An antibody Fv against an HTH arsR-type domain-containing protein

The target, an HTH arsR-type domain-containing protein: MDAQQRNQLAALFHALADPTRLQILEHLKIGEHKVKDLTEHLGLAQSTVSAHLACLRDSELVSVRTQGRASMYSLNDSPQLEQVLSKAGELSRPGITAHHWNEQHPHAEAEK

The starting antibody: VH: QVQLVQSGAEVKKPGASVKVSCKAFGYTFTSYVVHWVRQAPGQGLEWVGWINPKNGLTNYAQKFQGRVTMTRDTSISTAYMELSRLRSDDTAVYYCARLEISGPSADIWGQGTMVTVSS VL: DIQMTQSPSSVSASVGDRVTIACRASESIGKFLNWYQQRPGKAPQLLIYAASKLESGVPSRFSGSGSGTDFTLTINSLQPEDFATYYCQQGQNFILTFGGGTKLEIK

The predicted pose of the binder on its target:
């Protein structure tokens, strides 16, 4: 893995390192969603959901297209992303999640 | 007229497999997930799984893992559910249904396919 | 896994009555609870989605309410065609979980 590949992979994992963005990705596995669909399903403000979608789009994990008046978000590379998340789930252990997460990101909840 | 039309009734012996088809009419097949739900005689509704026709991703109920395979053919707007190693308690009506994200809910249902497993 | 509990399992009522059917989720599902009607020998049909929104073509005598864990379907002025089984369902993780059903019999 060269330096460019390492930087690109790190950017990918940074985009995935948020519980809300993981929830958005789970919803998009079903198919395209409007921002309104995501705000209603997740119980979040539109500005919050839009910020997370921008992060995912900037990392090329999602795409947007216009249909009528709506912006429709969809997954890029759905089978590959599913395999990454599935394998990460196998690696993840109960002892890693709660206290490790909170110590690294003491203000992460404020960004939601 | 949006509708889902399923294949006809099947009678199978224990240990066999069955493949039920579900053809979509009147809407863009690849834009909606297709769920499969079954109902044993006199019983309630039981979720089997879903398939996303656009990319072929699936999710199966734990009870059916290893025995069910869901596929699709987008050229004919048709979803399939295959259940293997059939046993008598698989006797049920099998429905396909379109997912509407608003619920998420099943807003369009096929007419059902009776699968009878008997010796 | 989310479990859906529906009550009563059956109810007898007369034409013109008001009938109430309850559904409880084992954990909060927000407003994302749907109701279906299944007439004998037919596929289920969506009646209400998102707890209280009527599907197109559903008569206004049907109404839904609730949020979180406790939900209610109400049928005002029961009609003969309302004789059916009713199911609640949640799909929060796009896993459809149905209640056990309520059979409505006209006395």
């Amino acid at each position: 893995m060269d330096a460019q590949q390492r930087n690109q992979l790190a950017a990918l994992f940074h985009a995935l390192a948020d519980p809300t963005r993981l929830q958005i990705l789970e919803h998009l596995k079903i198919g395209e969603h409007k921002v309104k669909d995501l705000t209603e399903h997740l119980g979040l403000a539109q500005s919050t959901v839009s910020a997370h979608l921008a992060c995912l789009r900037d990392s090329e994990l999602v795409s947007v297209r216009t249909q009528g008046r709506a912006s429709m978000y969809s997954l890029n590379d759905s089978p590959q992303l599913e395999q990454v998340l599935s394998k990460a789930g196998e690696l993840s252990r109960p002892g890693i999640t709660a206290h490790h997460w909170n110590e690294q990101h003491p203000h992460a909840e404020a960004e939601k | 007229q949006v509708q889902l039309v399923q294949s006809g009734a099947e009678v199978k012996k224990p240990g066999a497999s069955v493949k039920v088809s579900c053809k979509a009419f009147g809407y863009t097949f690849t834009s909606y997930v297709v769920h499969w739900v079954r109902q044993a005689p006199g019983q309630g509704l039981e979720w089997v799984g879903w398939i996303n026709p656009k990319n072929g991703l699936t999710n199966y109920a734990q009870k059916f893992q290893g025995r069910v395979t869901m596929t699709r053919d987008t050229s004919i707007s048709t979803a399939y559910m295959e259940l293997s190693r059939l046993r008598s308690d698989d006797t049920a009506v099998y429905y396909c249904a379109r997912l509407e994200i608003s619920g998420p809910s099943a807003d369009i249902w096929g007419q059902g396919t009776m699968v009878t497993v008997s010796s | 896994d989310i479990q859906m509990t529906q009550s009563p399992s059956s109810v007898s009522a007369s034409v013109g009555d008001r009938v109430t059917i309850a559904c409880r989720a084992s954990e909060s599902i927000g407003k994302f609870l749907n109701w279906y009607q299944q007439r004998p020998g037919k596929a289920p049909q969506l009646l209400i989605y998102a707890a209280s929104k009527l599907e197109s073509g559903v008569p206004s005598r049907f109404s839904g309410s609730g949020s979180g864990t406790d939900f209610t379907l109400t049928i005002n002025s029961l009609q003969p065609e309302d004789f059916a089984t009713y199911y609640c369902q949640q799909g929060q993780n796009f896993i459809l979980t149905f209640g056990g059903g309520t059979k409505l019999e006209i006395k």

The antibody starts out over target residues H27 to H41, a stretch of two helices and their connecting loop. VH V33, W50 and L99 and VL F94 gather around the target's I30, while VH I101 and VL F32 reach its H41.

Antibody residues are marked VH or VL, the rest are the target's, and numbering is sequential along each chain. All structures and mutation effects are computed, not measured. Each round mutates the best design so far, called the template.

Tighter or looser binding after VH I101P with VL Q92L?

Prediction: Looser, so the template stays. VH I101 lies against H33 and D37 and hydrogen-bonds to H41 through its backbone, while VL Q92 has no lasting contact. The variant cannot be placed reliably on the target. Proline may distort CDR-H3, but this round cannot separate the two mutations.

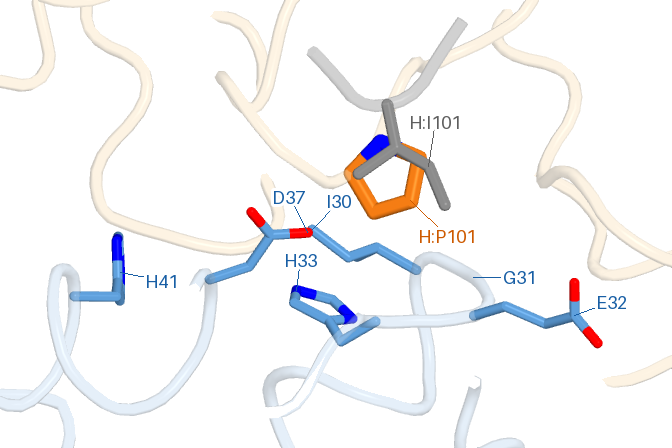
VH I101P near I30, H33, D37 and H41, with the old side chain gray, the new one orange and target residues blue. Here and below, any dashes link polar atoms that lie close in one sampled model; only those that persist from model to model count as bonds in the text.

Should VH P104Y with VL F94V be considered a downgrade from the template?

Prediction: No, a large upgrade, and both mutations are carried forward. VH P104 only grazes H41, whereas the tyrosine hydrogen-bonds to H27 and H33 and rests against both, plus I30 and H41. An aromatic ring with a hydroxyl plausibly suits this histidine cluster. The smaller VL V94 keeps I30 but gives up H27. Elsewhere, VL K31 gains a salt bridge to E40, and contacts with S78 and D37 fall away.

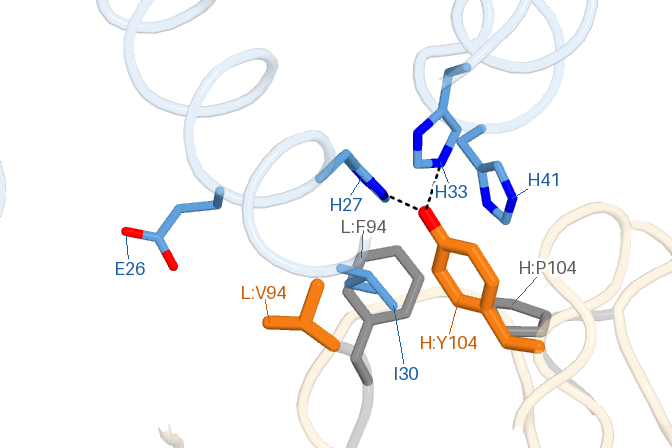
VH P104Y and VL F94V with E26, H27, I30, H33 and H41.

Does the VL F32L variant still hold onto the target as well as before?

Prediction: Yes, about as well, and the template is unchanged. Leucine in CDR-L1 covers E40 and H41 as phenylalanine does, suggesting that a ring is not essential. The VL K31 salt bridge disappears, perhaps offset by a new hydrogen bond from the VL G91 backbone to H41.

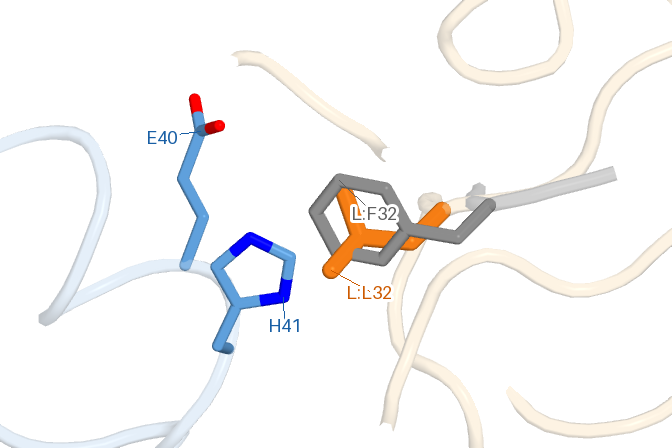
VL F32L beside E40 and H41.

Should I expect VH S102P with VH Y104P to boost binding?

Prediction: No, expect a steep decline, and neither is kept. Proline at VH 104 retains only I30, losing all the tyrosine's histidine contacts, and the salt bridge to E40 goes too. VH 102 shifts from brushing H41 to brushing D37. Losing the tyrosine is a likely cause, though either proline could also strain the loop.

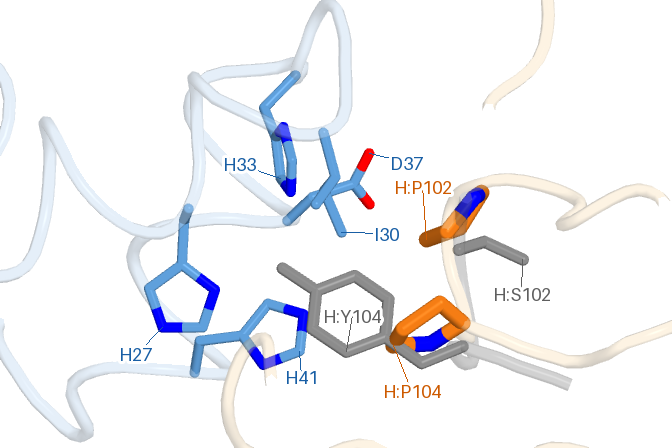
VH S102P and Y104P with H27, I30, H33, D37 and H41.

How does VH I101L stack up against the template on binding?

Prediction: Roughly level, so isoleucine stays. It sits against I30, G31 and H33, whereas leucine makes a backbone hydrogen bond to H33 instead, and VL V94 loses I30. The new bond may make up for the lost packing.

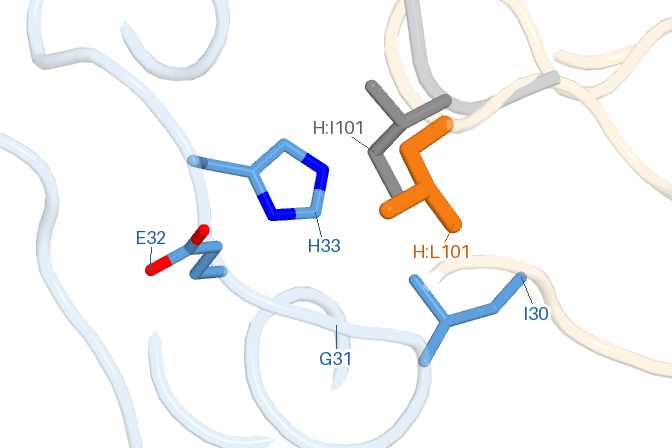
VH I101L beside I30, G31, E32 and H33.

Tighter or looser binding after VL Q92L alone?

Prediction: Tighter, and it joins the template. This CDR-L3 position keeps its backbone hydrogen bond to H41, but trades glutamine's bond to the H41 backbone for leucine's close contact with that residue. Covering the histidine seems worth more than the polar bond, even with VH I101 slipping off G31. In hindsight, this points to VH I101P as the trouble in the first round.

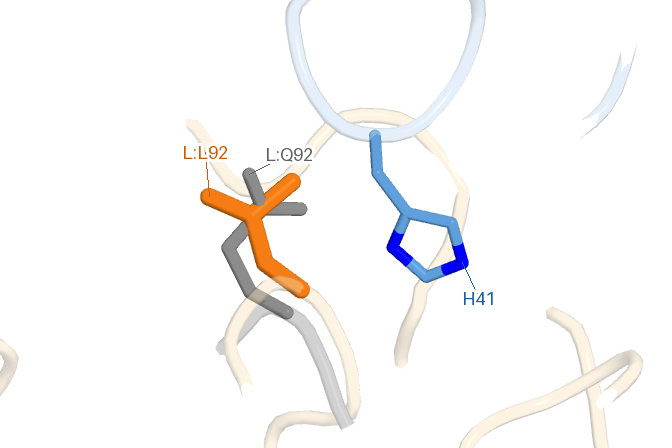
VL Q92L beside H41.

Is VH I101L with VL F32M a downgrade from the template?

Prediction: Yes, a downgrade, and the pair is dropped. VH 101 keeps I30 but exchanges H33 for G31, and the flexible methionine only skims E40 and H41, which phenylalanine covers. VH L99 loses I30, and the salt bridge to E40 breaks. Since VH I101L is neutral on the previous template, the methionine is the likelier cause, though it is not tested alone.

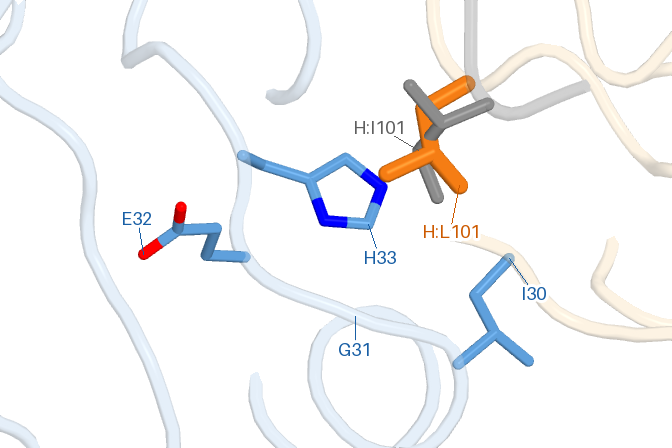
VH I101L with I30, G31, E32 and H33.

Does the VH N55F variant hold on as well as the template?

Prediction: Yes, just about as well, but it is not adopted. This CDR-H2 asparagine is at the fringe of S78 and P79, and phenylalanine leans on D77. Gains elsewhere, including a VH N52 hydrogen bond to the I30 backbone, appear to balance the loss of the E40 salt bridge and of VH L99's contact with I30.

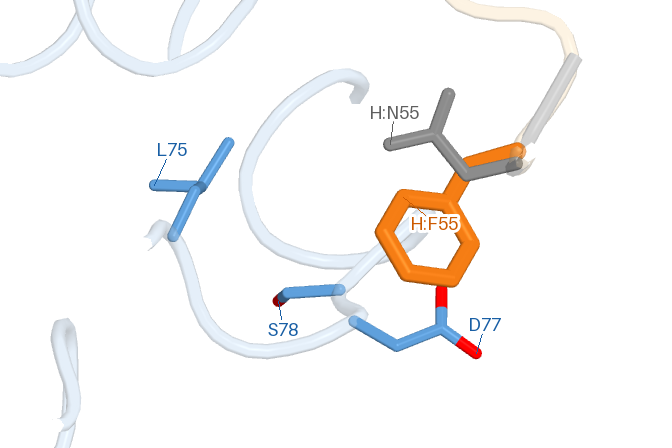
VH N55F near L75, D77 and S78.

Should I expect VH A106L with VL V94T to boost binding?

Prediction: Yes, a boost is likely, and both enter the template. Neither alanine nor leucine at VH 106 touches the target consistently. Threonine at VL 94, similar in size to valine but more polar, keeps I30 and loses H27. These contacts do not explain the gain, and neither mutation can be credited alone.

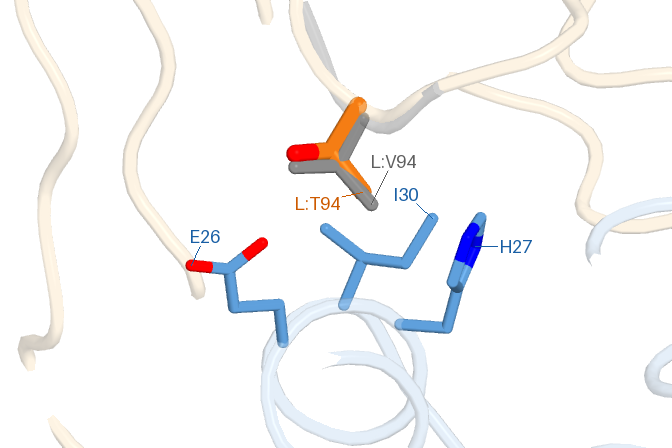
VL V94T near E26, H27 and I30.

How does VH I101P with VH Y104S stack up against the template?

Prediction: Far behind it, and both are discarded. The template meets I30 and H33 with VH I101 and spans the histidine cluster with VH Y104, but the variant settles into no dependable binding position. Serine is probably too short to replace tyrosine, and proline may reshape the loop as well.

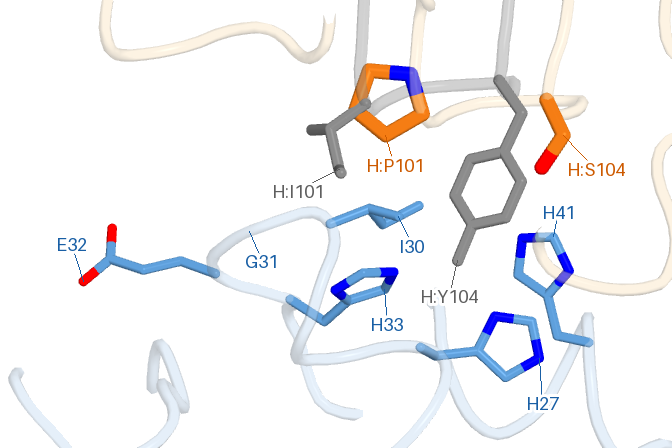
VH I101P and Y104S with H27, I30, H33 and H41.

Tighter or looser binding after VH V34I with VH N55F?

Prediction: Neither, really, so the template stands. VH 34 in CDR-H1 has no stable contact before or after. At VH 55, phenylalanine reaches L75, where asparagine has no regular partner. VH I101 also picks up G31 and VL T94 picks up H27, but these additions seem to count for little.

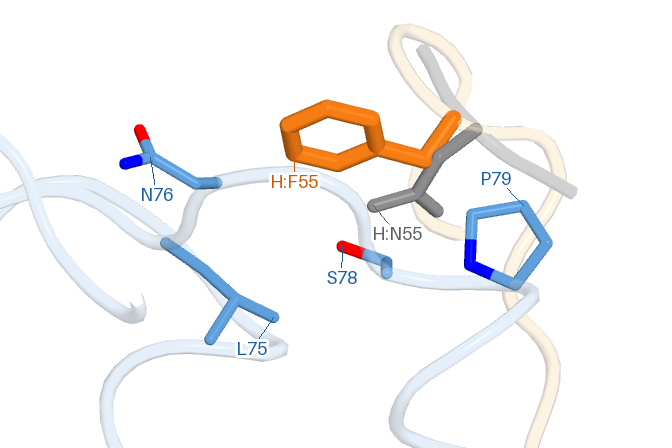
VH N55F near L75, N76, S78 and P79.

Should VH Y104Q with VL F32P count as a downgrade?

Prediction: Yes, a large one, and neither is retained. Glutamine hydrogen-bonds to H27 and H41 but lacks the tyrosine's contacts with I30 and H33. Proline at VL 32 keeps H41 and loses E40. The salt bridge and VL L92's grip on H41 also vanish, and new CDR-H3 backbone bonds to H41 apparently cannot compensate.

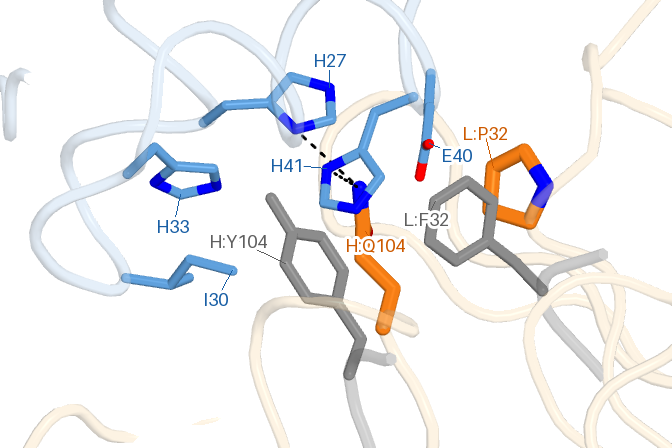
VH Y104Q and VL F32P with H27, I30, H33, E40 and H41.

Does the VH I101V variant still hold onto the target as well as before?

Prediction: No, it holds on less well, so isoleucine remains. Valine, one carbon smaller, still meets H33 but no longer reaches I30. Together with the neutral leucine swap, this suggests that the position benefits from a larger aliphatic side chain.

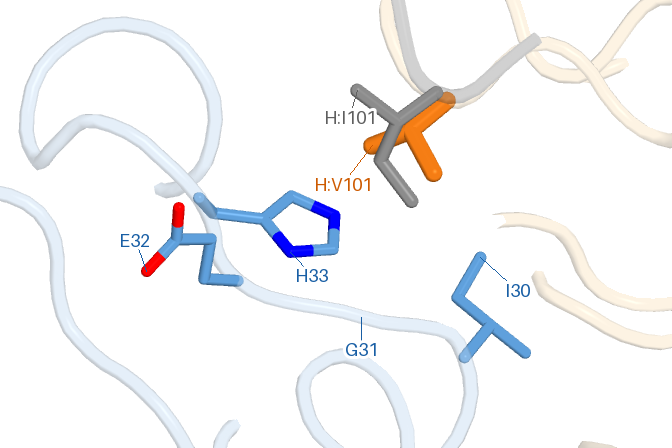
VH I101V beside I30, G31, E32 and H33.

Should I expect VL L92T with VL N93S to boost binding?

Prediction: No, expect a decline, and the template is unchanged. Threonine only brushes H27 and H41, giving up leucine's close fit and backbone bond to H41, while serine loses asparagine's faint touch on H27. Other backbone bonds to H41 appear without rescuing the variant. This fits a preference for leucine at VL 92, although the serine may contribute.

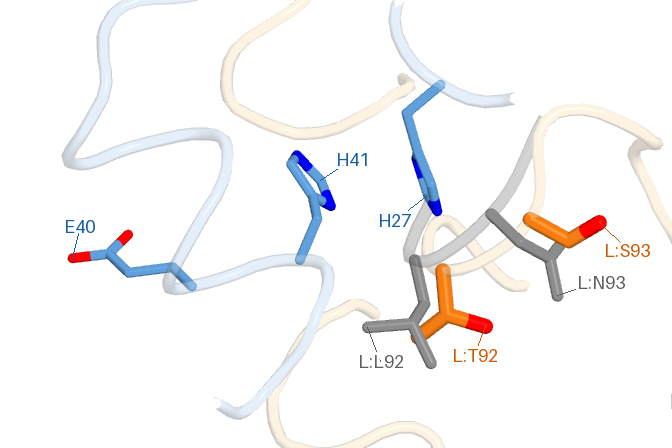
VL L92T and N93S near H27, E40 and H41.

How does VH Y104P alone stack up against the template?

Prediction: Far behind it, so tyrosine stays. Restoring the original proline leaves this position touching only H41, with no hydrogen bonds to H27 or H33, and VL L92 loses H41 too. This single mutation isolates the tyrosine as a major contributor.

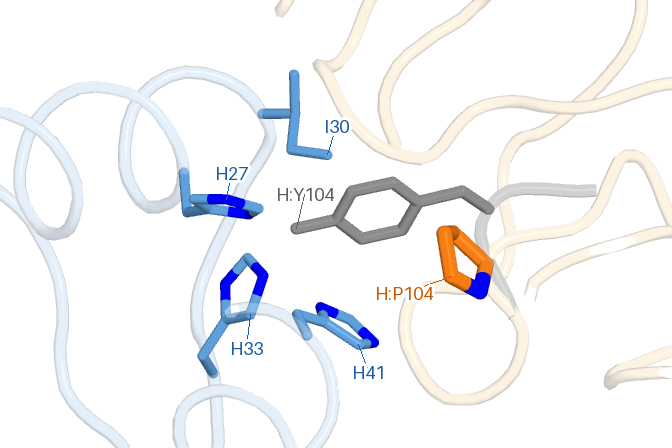
VH Y104P with H27, I30, H33 and H41.

Tighter or looser binding after VH N55Y?

Prediction: Neither, really, and it is not kept. Where asparagine has no firm contact, tyrosine hydrogen-bonds to the L75 backbone and lies against S78 and P79. As with phenylalanine, extra contact at this edge of the site seems to add little.

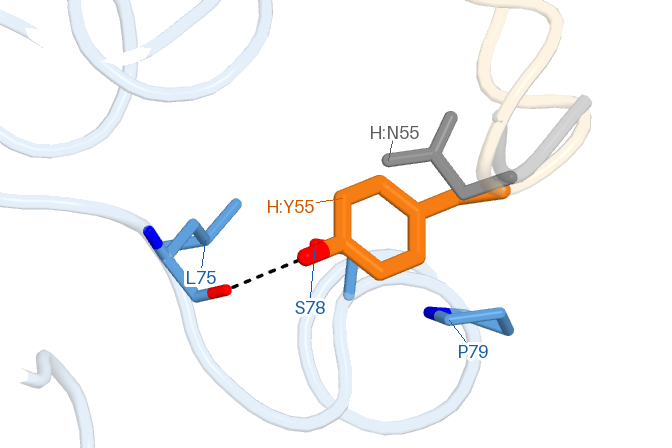
VH N55Y near L75, S78 and P79.

The best design carries VH P104Y and A106L with VL Q92L and F94T. It is predicted to bind far better than the starting antibody, with moderate confidence in the modelled interface.

Its sequence: VH: QVQLVQSGAEVKKPGASVKVSCKAFGYTFTSYVVHWVRQAPGQGLEWVGWINPKNGLTNYAQKFQGRVTMTRDTSISTAYMELSRLRSDDTAVYYCARLEISGYSLDIWGQGTMVTVSS VL: DIQMTQSPSSVSASVGDRVTIACRASESIGKFLNWYQQRPGKAPQLLIYAASKLESGVPSRFSGSGSGTDFTLTINSLQPEDFATYYCQQGLNTILTFGGGTKLEIK

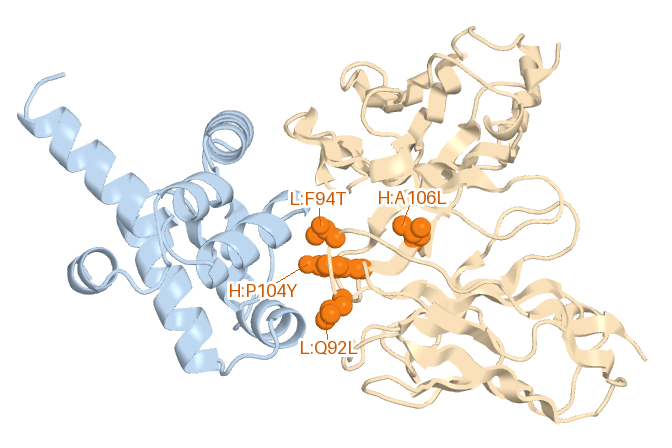
The whole final complex, with the target pale blue, the antibody pale orange and side chains that differ from the start as orange spheres.

What does this target want from a binder? The predictions favor a largely hydrophobic cradle for I30 and close cover of H27, H33 and H41. Above all, they favor tyrosine at VH 104, which touches all four and hydrogen-bonds to H27 and H33. They also favor leucine at VL 92 against H41, isoleucine or leucine at VH 101, and phenylalanine or leucine at VL 32. VH V33, W50 and L99 complete the cradle but are untested, and VL T94 is favored only as tested, alongside VH L106.

The predictions argue against replacing VH Y104 or shortening VH I101 to valine. From paired mutations, they also cast doubt on proline at VH 101, methionine or proline at VL 32, and threonine at VL 92. Aromatic residues at VH 55 are tolerated but bring no predicted gain in binding.